Fitting a nanobody to a nucleotidyltransferase domain

A surface rich in carboxylates is comfortable in water, and a binder must make up for the hydrogen bonds it displaces there. Our site, on a polymerase beta nucleotidyltransferase domain-containing protein from Bacillota, mixes such acidic groups with nonpolar side chains across helices and loops.

Target: MGKLETSGIRPIVIKEITEFAKEYGLKEVILFGSRARGDYERASDIDLAVRSGRIDEFTIAVKEETSTLLDFDVIDLEQPLQEKLRDSIQREGVLIYEEV

Starting nanobody: QVQLQESGGGLVQPGSSLRLSCAASGFTFSKHGMHWVRQAPGKGPEWVSIIFSRSGPTNYATSVKGRFSISRDNPSKTLYLQMNSLRPEDSAVYYCARKRRRKRGGSGDLDSNIYRGQGTQVTVSS

The predicted pose of the binder on its target:
């Protein structure tokens, strides 16, 4: 996948995010922000927009038990979002995980 | 509070082995994933390895996979890194680390994402 491959996130971390998403019952995980655009800096956070499931437990897991020094910023798609942010996610979001 | 103290570094020749140790206190060691991180002069921190809190799965940076082995002993609150087939490129200060849970990201500094000790120097010289 072109955009995910240019996000600066190692494939093992993507796999770990996906495994936690499944474990905690998330229905959707979308990468957004600078890593989705490809204009990230070395220490830029991994920004995730997620839907459904045990989001708080997922957030702790990705922050603390992934193979990276990067931090995560996790937002809930089912809560009200600023219009600018919603537009950014729709325009530039990269799907990481979707429940099958 | 969270305290981590690394030891076991040294000056060795290429091909040698070293075993690093990390004594942890100030938190429930067994409930946290633990990392090794290294930093060479003039470079940013480089993630090396993780051992997860649950049943002990492990992962490694590509540069060390197959040569390094992370382990933990929860009763003694000790983290280990066995380093085999050492290369000059492995020279760095090695830190054991626990990820910090920050409410807000975007600090611009990877070091602000972790608790770590003072580090232990590993120098591999031909």
């Amino acid at each position: 996948m072109g955009k995910l491959e240019t996000s600066g996130i190692r494939p093992i971390v993507i796999k770990e995010i996906t495994e936690f998403a499944k474990e905690y019952g998330l229905k959707e995980v979308i990468l957004f922000g600078s890593r989705a655009r490809g204009d990230y800096e070395r220490a830029s956070d991994i920004d995730l927009a997620v839907r459904s499931g045990r989001i708080d437990e997922f957030t702790i897991a990705v922050k603390e038990e992934t193979s990276t020094l990067l931090d995560f910023d996790v937002i809930d798609l089912e809560q009200p979002l600023q219009e600018k942010l919603r537009d950014s996610i729709q325009r530039e979001g990269v799907l990481i995980y979707e429940e099958v | 509070q969270v305290q981590l103290q690394e030891s076991g570094g040294g000056l060795v020749q290429p091909g040698s082995s070293l075993r690093l140790s990390c004594a942890a206190s100030g938190f429930t060691f067994s409930k946290h994933g633990m990392h090794w991180v290294r930093q060479a002069p003039g470079k940013g921190p480089e993630w090396v390895s993780i051992i997860f809190s649950r049943s002990g799965p492990t992962n490694y940076a590509t540069s060390v996979k197959g040569r390094f082995s992370i382990s933990r002993d929860n009763p003694s609150k000790t983290l280990y890194l066995q380093m085999n087939s050492l290369r000059p490129e492995d020279s760095a200060v090695y830190y054991c680390a626990r990820k910090r849970r920050r409410k807000r990201g975007g600090s611009g500094d990877l070091d602000s994402n972790i608790y770590r000790g003072q580090g232990t120097q590993v120098t591999v010289s031909s």

Numbering runs sequentially along each chain, without an antibody scheme. All structures and binding effects here are computed, and only experiments could confirm them. Each variant is compared with the template, the best nanobody so far, and its replacements carry forward only after a predicted gain.

Q: What happens with histidine in place of both Gly33 in CDR1 and Gly105 in CDR3? The first grazes target Glu65, the second target Asp45 and Asp71.

A: A predicted loss. His33 hydrogen-bonds to target Glu65 and the Glu64 backbone, while His105 finds no lasting partner. The binder shifts, perhaps to accommodate the added bulk.

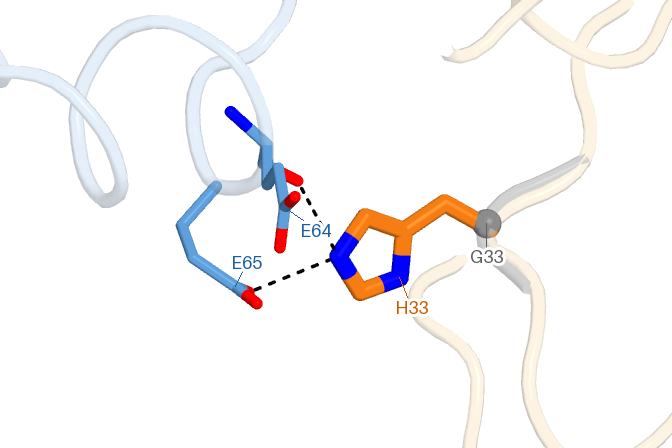
Histidine (orange) in place of Gly33 (gray) by target Glu64 and Glu65 (blue), with the old binder overlaid on the new pose. These views use one predicted model apiece and draw its polar contacts as dashes; the description keeps to bonds found in a majority of the models.

Q: Arg54 in CDR2 forms a salt bridge with target Glu23, and the Gly106 backbone in CDR3 hydrogen-bonds to target Asp45. What about lysine and serine in their respective places?

A: Predicted binding holds steady. Both contacts lapse, so neither seems essential.

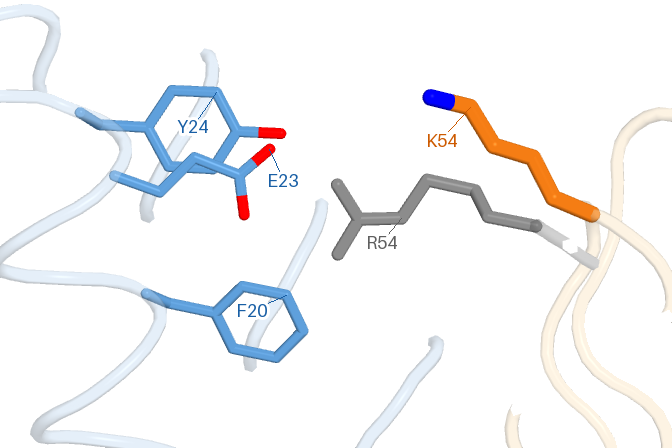
Lysine in place of Arg54, with target Phe20, Glu23 and Tyr24.

Q: What follows from arginine in place of His32 in CDR1 and valine in place of Ile114 in CDR3? The originals just brush target Glu64 and Leu69, respectively.

A: Little predicted change. Val114 stays marginal, and Arg32 bridges to target Glu64, possibly offset by binder Arg102 losing its salt bridges.

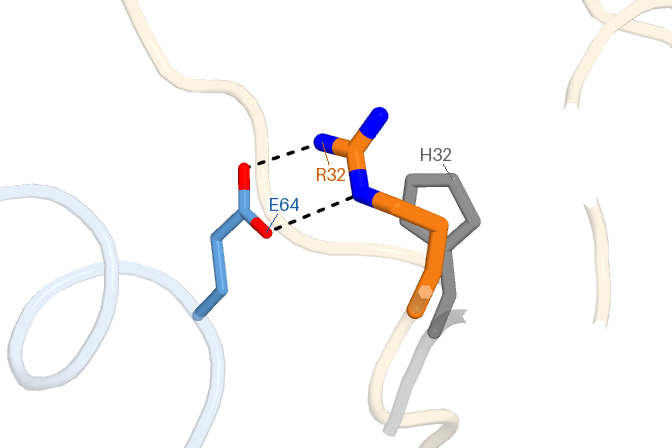
Arginine in place of His32, with target Glu64.

Q: Lys99 in CDR3 hydrogen-bonds to the target backbone at Lys63 and Leu70 and rests against Glu64. How does isoleucine fare there, with valine in place of Arg54, the partner of target Glu23?

A: The predicted loss is large. Val54 disengages, and Ile99 keeps only the contact with target Glu64. Since the Arg54 bridge looks dispensable, the missing lysine amine is the likelier cause.

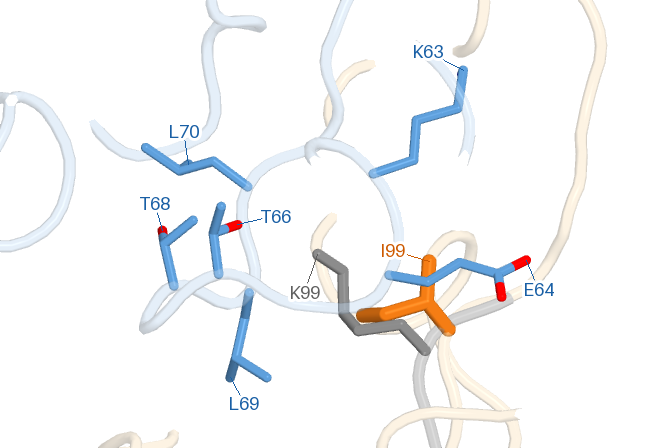
Isoleucine in place of Lys99, with target Lys63, Glu64 and Leu70.

Q: From the same starting contacts, what about phenylalanine in place of Lys99 and asparagine in place of Arg54?

A: Again, a large predicted loss. Asn54 holds nothing, while Phe99 lies against target Glu64 and Leu69. Nonpolar contact apparently cannot substitute for bonds to backbone carbonyls.

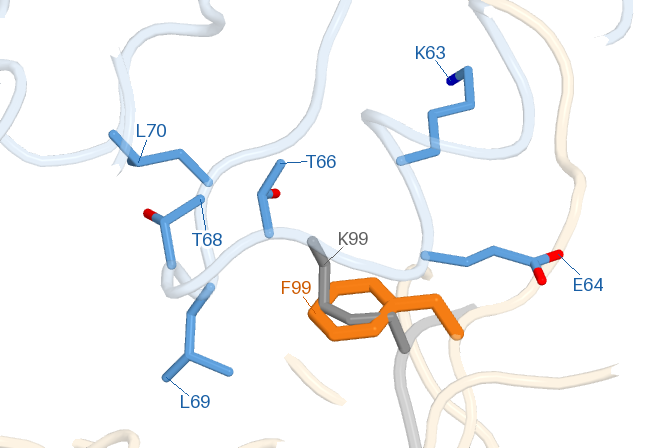
Phenylalanine in place of Lys99, with target Glu64 and Leu69.

Q: In CDR3, Arg102 pairs with target Asp45 and Asp71, and Asn113 bonds to the target's Leu69 backbone. What if tyrosine stands in place of Arg102 and aspartate in place of Asn113?

A: This brings a predicted loss. Neither newcomer keeps a stable contact. Binder Lys103 takes over target Asp45, but aspartate cannot donate asparagine's hydrogen bond, which may contribute.

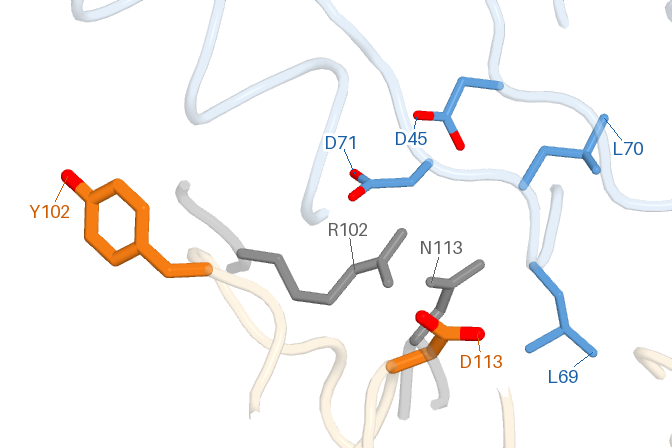
Tyrosine and aspartate in place of Arg102 and Asn113, with target Asp45, Leu69 and Asp71.

Q: Asn59 in CDR2 touches target Ile12 and hydrogen-bonds to Glu16 and Ser67, while Arg101 in CDR3 skims target Ile60 and Glu64. How about aspartate in place of Asn59 and lysine in place of Arg101?

A: A loss is predicted. Lys101 remains peripheral. Asp59 still bonds to target Ser67 but brings negative charge beside Glu16, and repulsion probably follows.

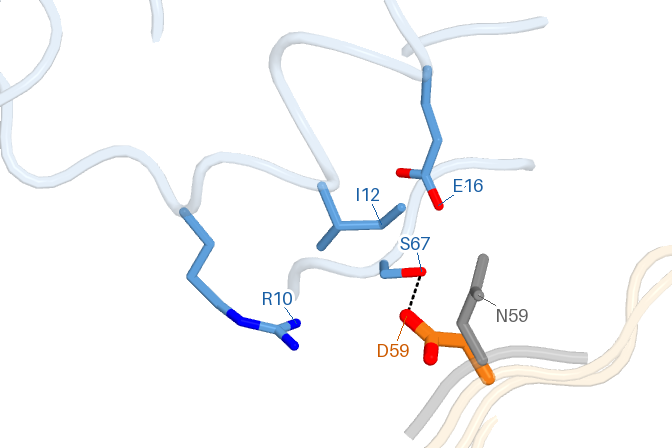
Aspartate in place of Asn59, with target Ile12, Glu16 and Ser67.

Q: What if that lysine in place of Arg101 accompanies proline in place of Leu110, a CDR3 residue nestled against target Ala43, Leu69 and Leu70?

A: The variant suffers a large predicted loss. Lys101 has no regular partner, and Pro110 only grazes target Arg42. Proline likely leaves the nonpolar patch uncovered and may distort the loop.

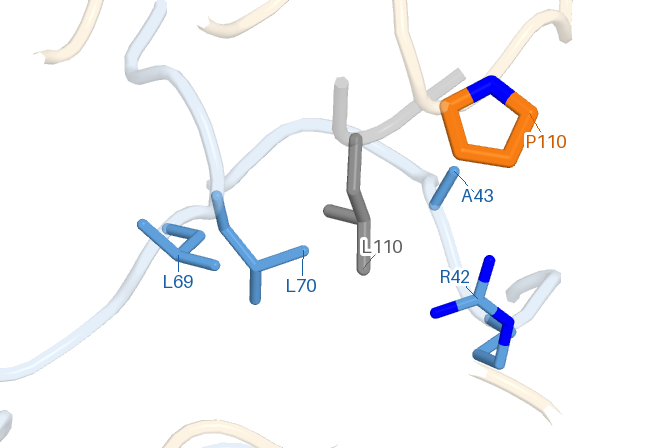
Proline in place of Leu110, with target Arg42, Ala43, Leu69 and Leu70.

Q: In CDR2, Ile50 lies along target Glu65, Thr66 and Ser67, and Ser53 bonds to that glutamate through backbone and hydroxyl. What comes of valine in place of Ile50 and leucine in place of Ser53?

A: A predicted loss. Val50 reaches only target Ser67, and Leu53 touches target Glu65 without hydrogen bonding. Either deficit could be responsible.

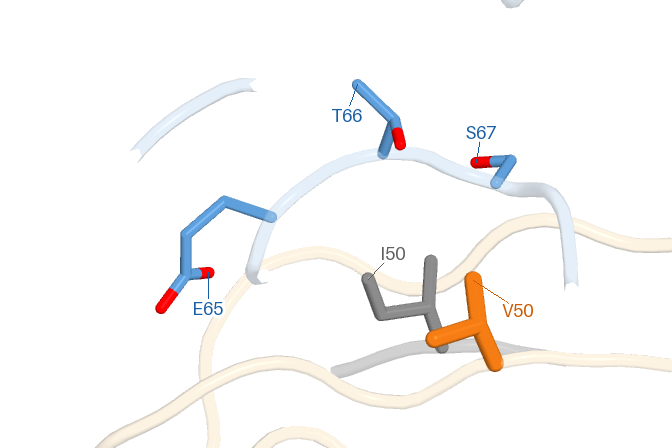
Valine in place of Ile50, with target Glu65, Thr66 and Ser67.

Q: His35 in CDR1 lightly meets target Glu64, Thr66 and Thr68. What does glutamate do there, alongside tryptophan in place of Arg54, which pairs with target Glu23?

A: The result is a large predicted loss. No reliable binding geometry emerges, so contacts cannot explain it, and repulsion between acids is only a guess.

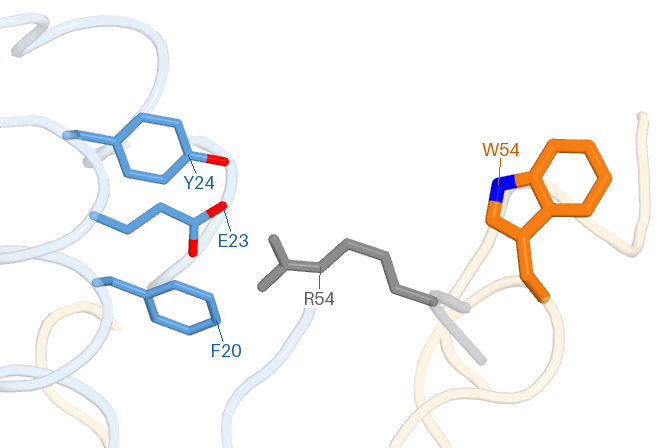
Tryptophan in place of Arg54, overlaid on the earlier pose, with target Phe20, Glu23 and Tyr24.

Q: How about histidine in place of both Ile50, which covers target Glu65 through Ser67, and Gly106, whose backbone bonds to target Asp45?

A: The prediction is essentially unchanged. His106 loses the contact, but His50 covers the same stretch and hydrogen-bonds to target Ser67, suggesting that a polar ring can serve here.

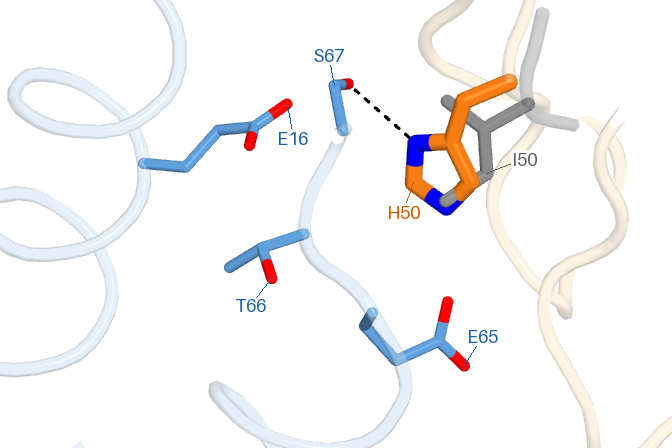
Histidine in place of Ile50, with target Glu65, Thr66 and Ser67.

Q: In CDR2, Phe52 leans on target Glu65, and Ser55 has no settled partner. What happens with arginine in place of Phe52 and glutamate in place of Ser55?

A: A predicted gain, and this variant becomes the template. Arg52 still leans on target Glu65, bonds to its backbone and bridges to target Glu16, which binder Asn59 releases. Glu55 stays unengaged, while binder Gly33 and His35 acquire hydrogen bonds. A cation plausibly suits these acids, though neither replacement is tested alone.

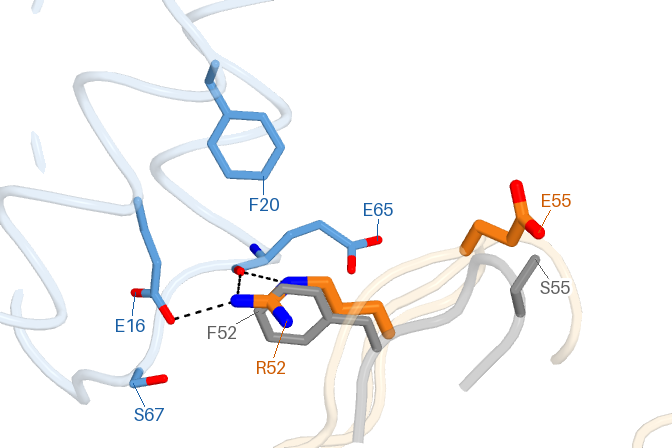
Arginine and glutamate in place of Phe52 and Ser55, with target Glu16 and Glu65.

Q: The Gly33 backbone now bonds to target Glu65, and His35 to the target's Glu64 backbone. What about alanine in place of Gly33 and glycine in place of His35?

A: A large loss is predicted. Ala33 merely touches target Glu65, and Gly35 loses contact. The binder shifts, taking its framework Val37 off target Leu69. Crowding at one position or a gap at the other could be the cause.

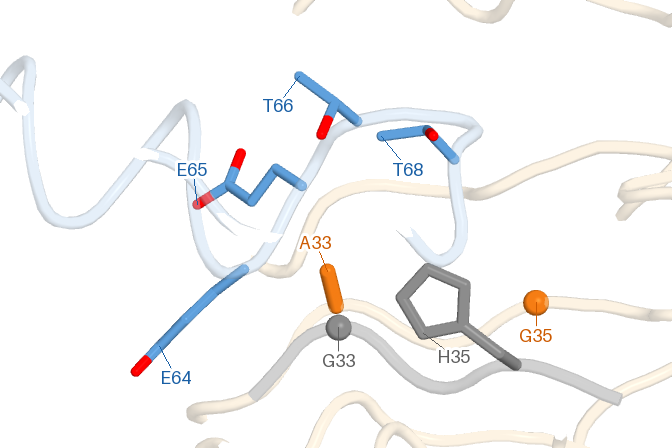
Alanine and glycine in place of Gly33 and His35, with target Glu64 and Glu65.

Q: In this template's CDR3, the Arg102 backbone bonds to target Lys63, and Asp111 makes no consistent contact. How do asparagine in place of Arg102 and tryptophan in place of Asp111 fare?

A: They give a predicted gain, and both enter the template. Neither engages the target steadily, so their own contacts offer no explanation. The effect may be indirect: the binder's Arg101 backbone now bonds to target Lys63, and framework Pro45 meets target Leu69.

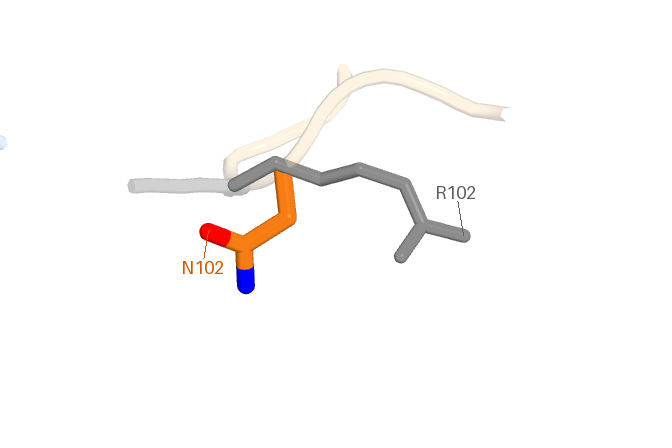
Asparagine in place of Arg102, with no target residue near enough to draw.

Q: Arg52 holds target Glu16 and Glu65, while Arg54 now holds target Glu23 and Tyr24. What follows from leucine in place of Arg52 and lysine in place of Arg54?

A: Predicted binding stays about level. Leu52 only rests on target Glu65, and Lys54 lets go. The salt bridges thus seem optional, which cautions against crediting Arg52's charge for the earlier gain.

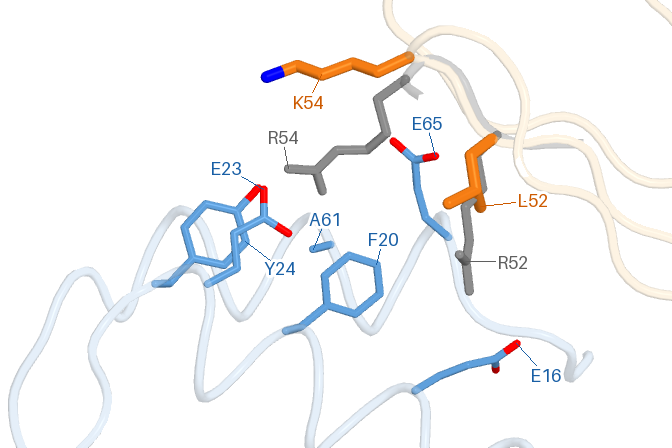
Leucine and lysine in place of Arg52 and Arg54, with target Glu16, Glu23 and Glu65.

Q: And lysine in place of Arg54, the partner of target Glu23 and Tyr24, with leucine in place of the unengaged Trp111?

A: Neither gain nor loss is predicted. Both new residues lack lasting contacts, suggesting that neither the arginine nor the tryptophan is specifically required.

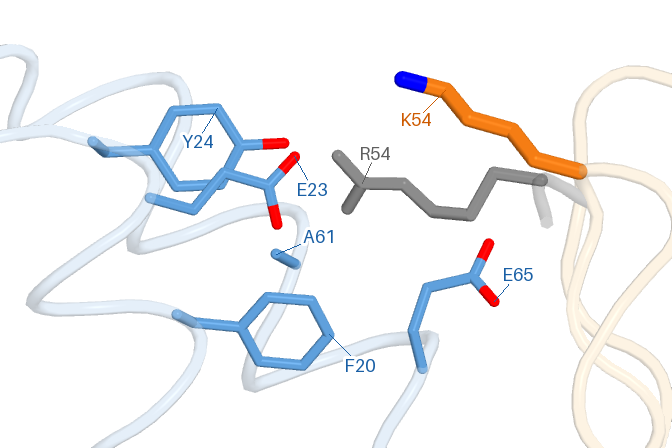
Lysine in place of Arg54, with target Phe20, Glu23 and Tyr24.

Q: Lys99 now bonds to the target backbone at Lys63, Thr68 and Leu70. What does tryptophan do there, with asparagine in place of Arg52, which holds target Glu16 and Glu65?

A: The pair incurs a large predicted loss. Asn52 simply touches target Glu65. Trp99 spreads over target Lys63, Glu64, Leu70 and Asp71 without the backbone bonds, whose absence is the probable cause, as with isoleucine and phenylalanine.

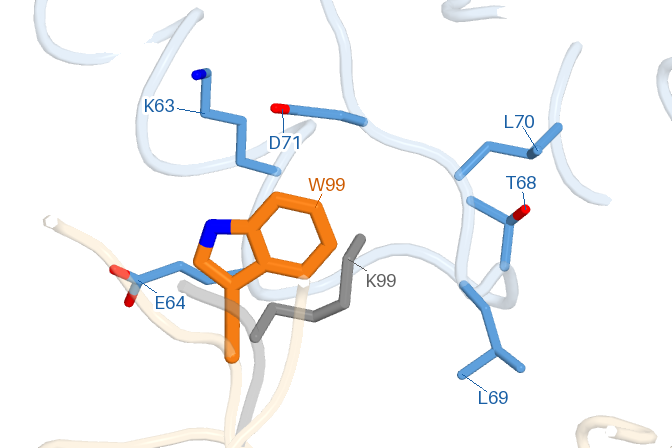
Tryptophan in place of Lys99, with target Lys63, Thr68 and Leu70.

The best design overall carries Arg52, Glu55, Asn102 and Trp111, with a confidently modelled interface and a large predicted gain over the start.

Final nanobody: QVQLQESGGGLVQPGSSLRLSCAASGFTFSKHGMHWVRQAPGKGPEWVSIIRSREGPTNYATSVKGRFSISRDNPSKTLYLQMNSLRPEDSAVYYCARKRRNKRGGSGDLWSNIYRGQGTQVTVSS

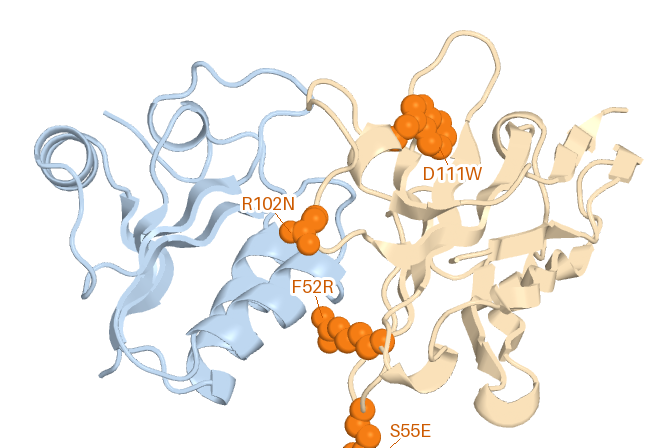
The final complex, with the target pale blue, the binder pale orange and side chains that differ from the start as orange spheres.

What this target wants must be inferred from paired replacements, but the predictions favor a binder that grips its stretch from Lys63 to Leu70. On the binder, that means lysine at 99 and asparagine at 113 donating hydrogen bonds to the target backbone, and leucine at 110 joining framework Val37, Pro45 and Trp47 around target Leu69. They also favor glycine at 33, histidine at 35 and serine at 53 beside target Glu64 and Glu65, a side chain with the reach of isoleucine or histidine at 50, and a neutral amide at 59.

Binder position 52 accepts arginine or leucine, and the salt bridges from 54 and 102 appear expendable. The predictions discourage nonpolar residues at 99, proline at 110, added bulk at 33, and acidic side chains at 35, 59 or 113.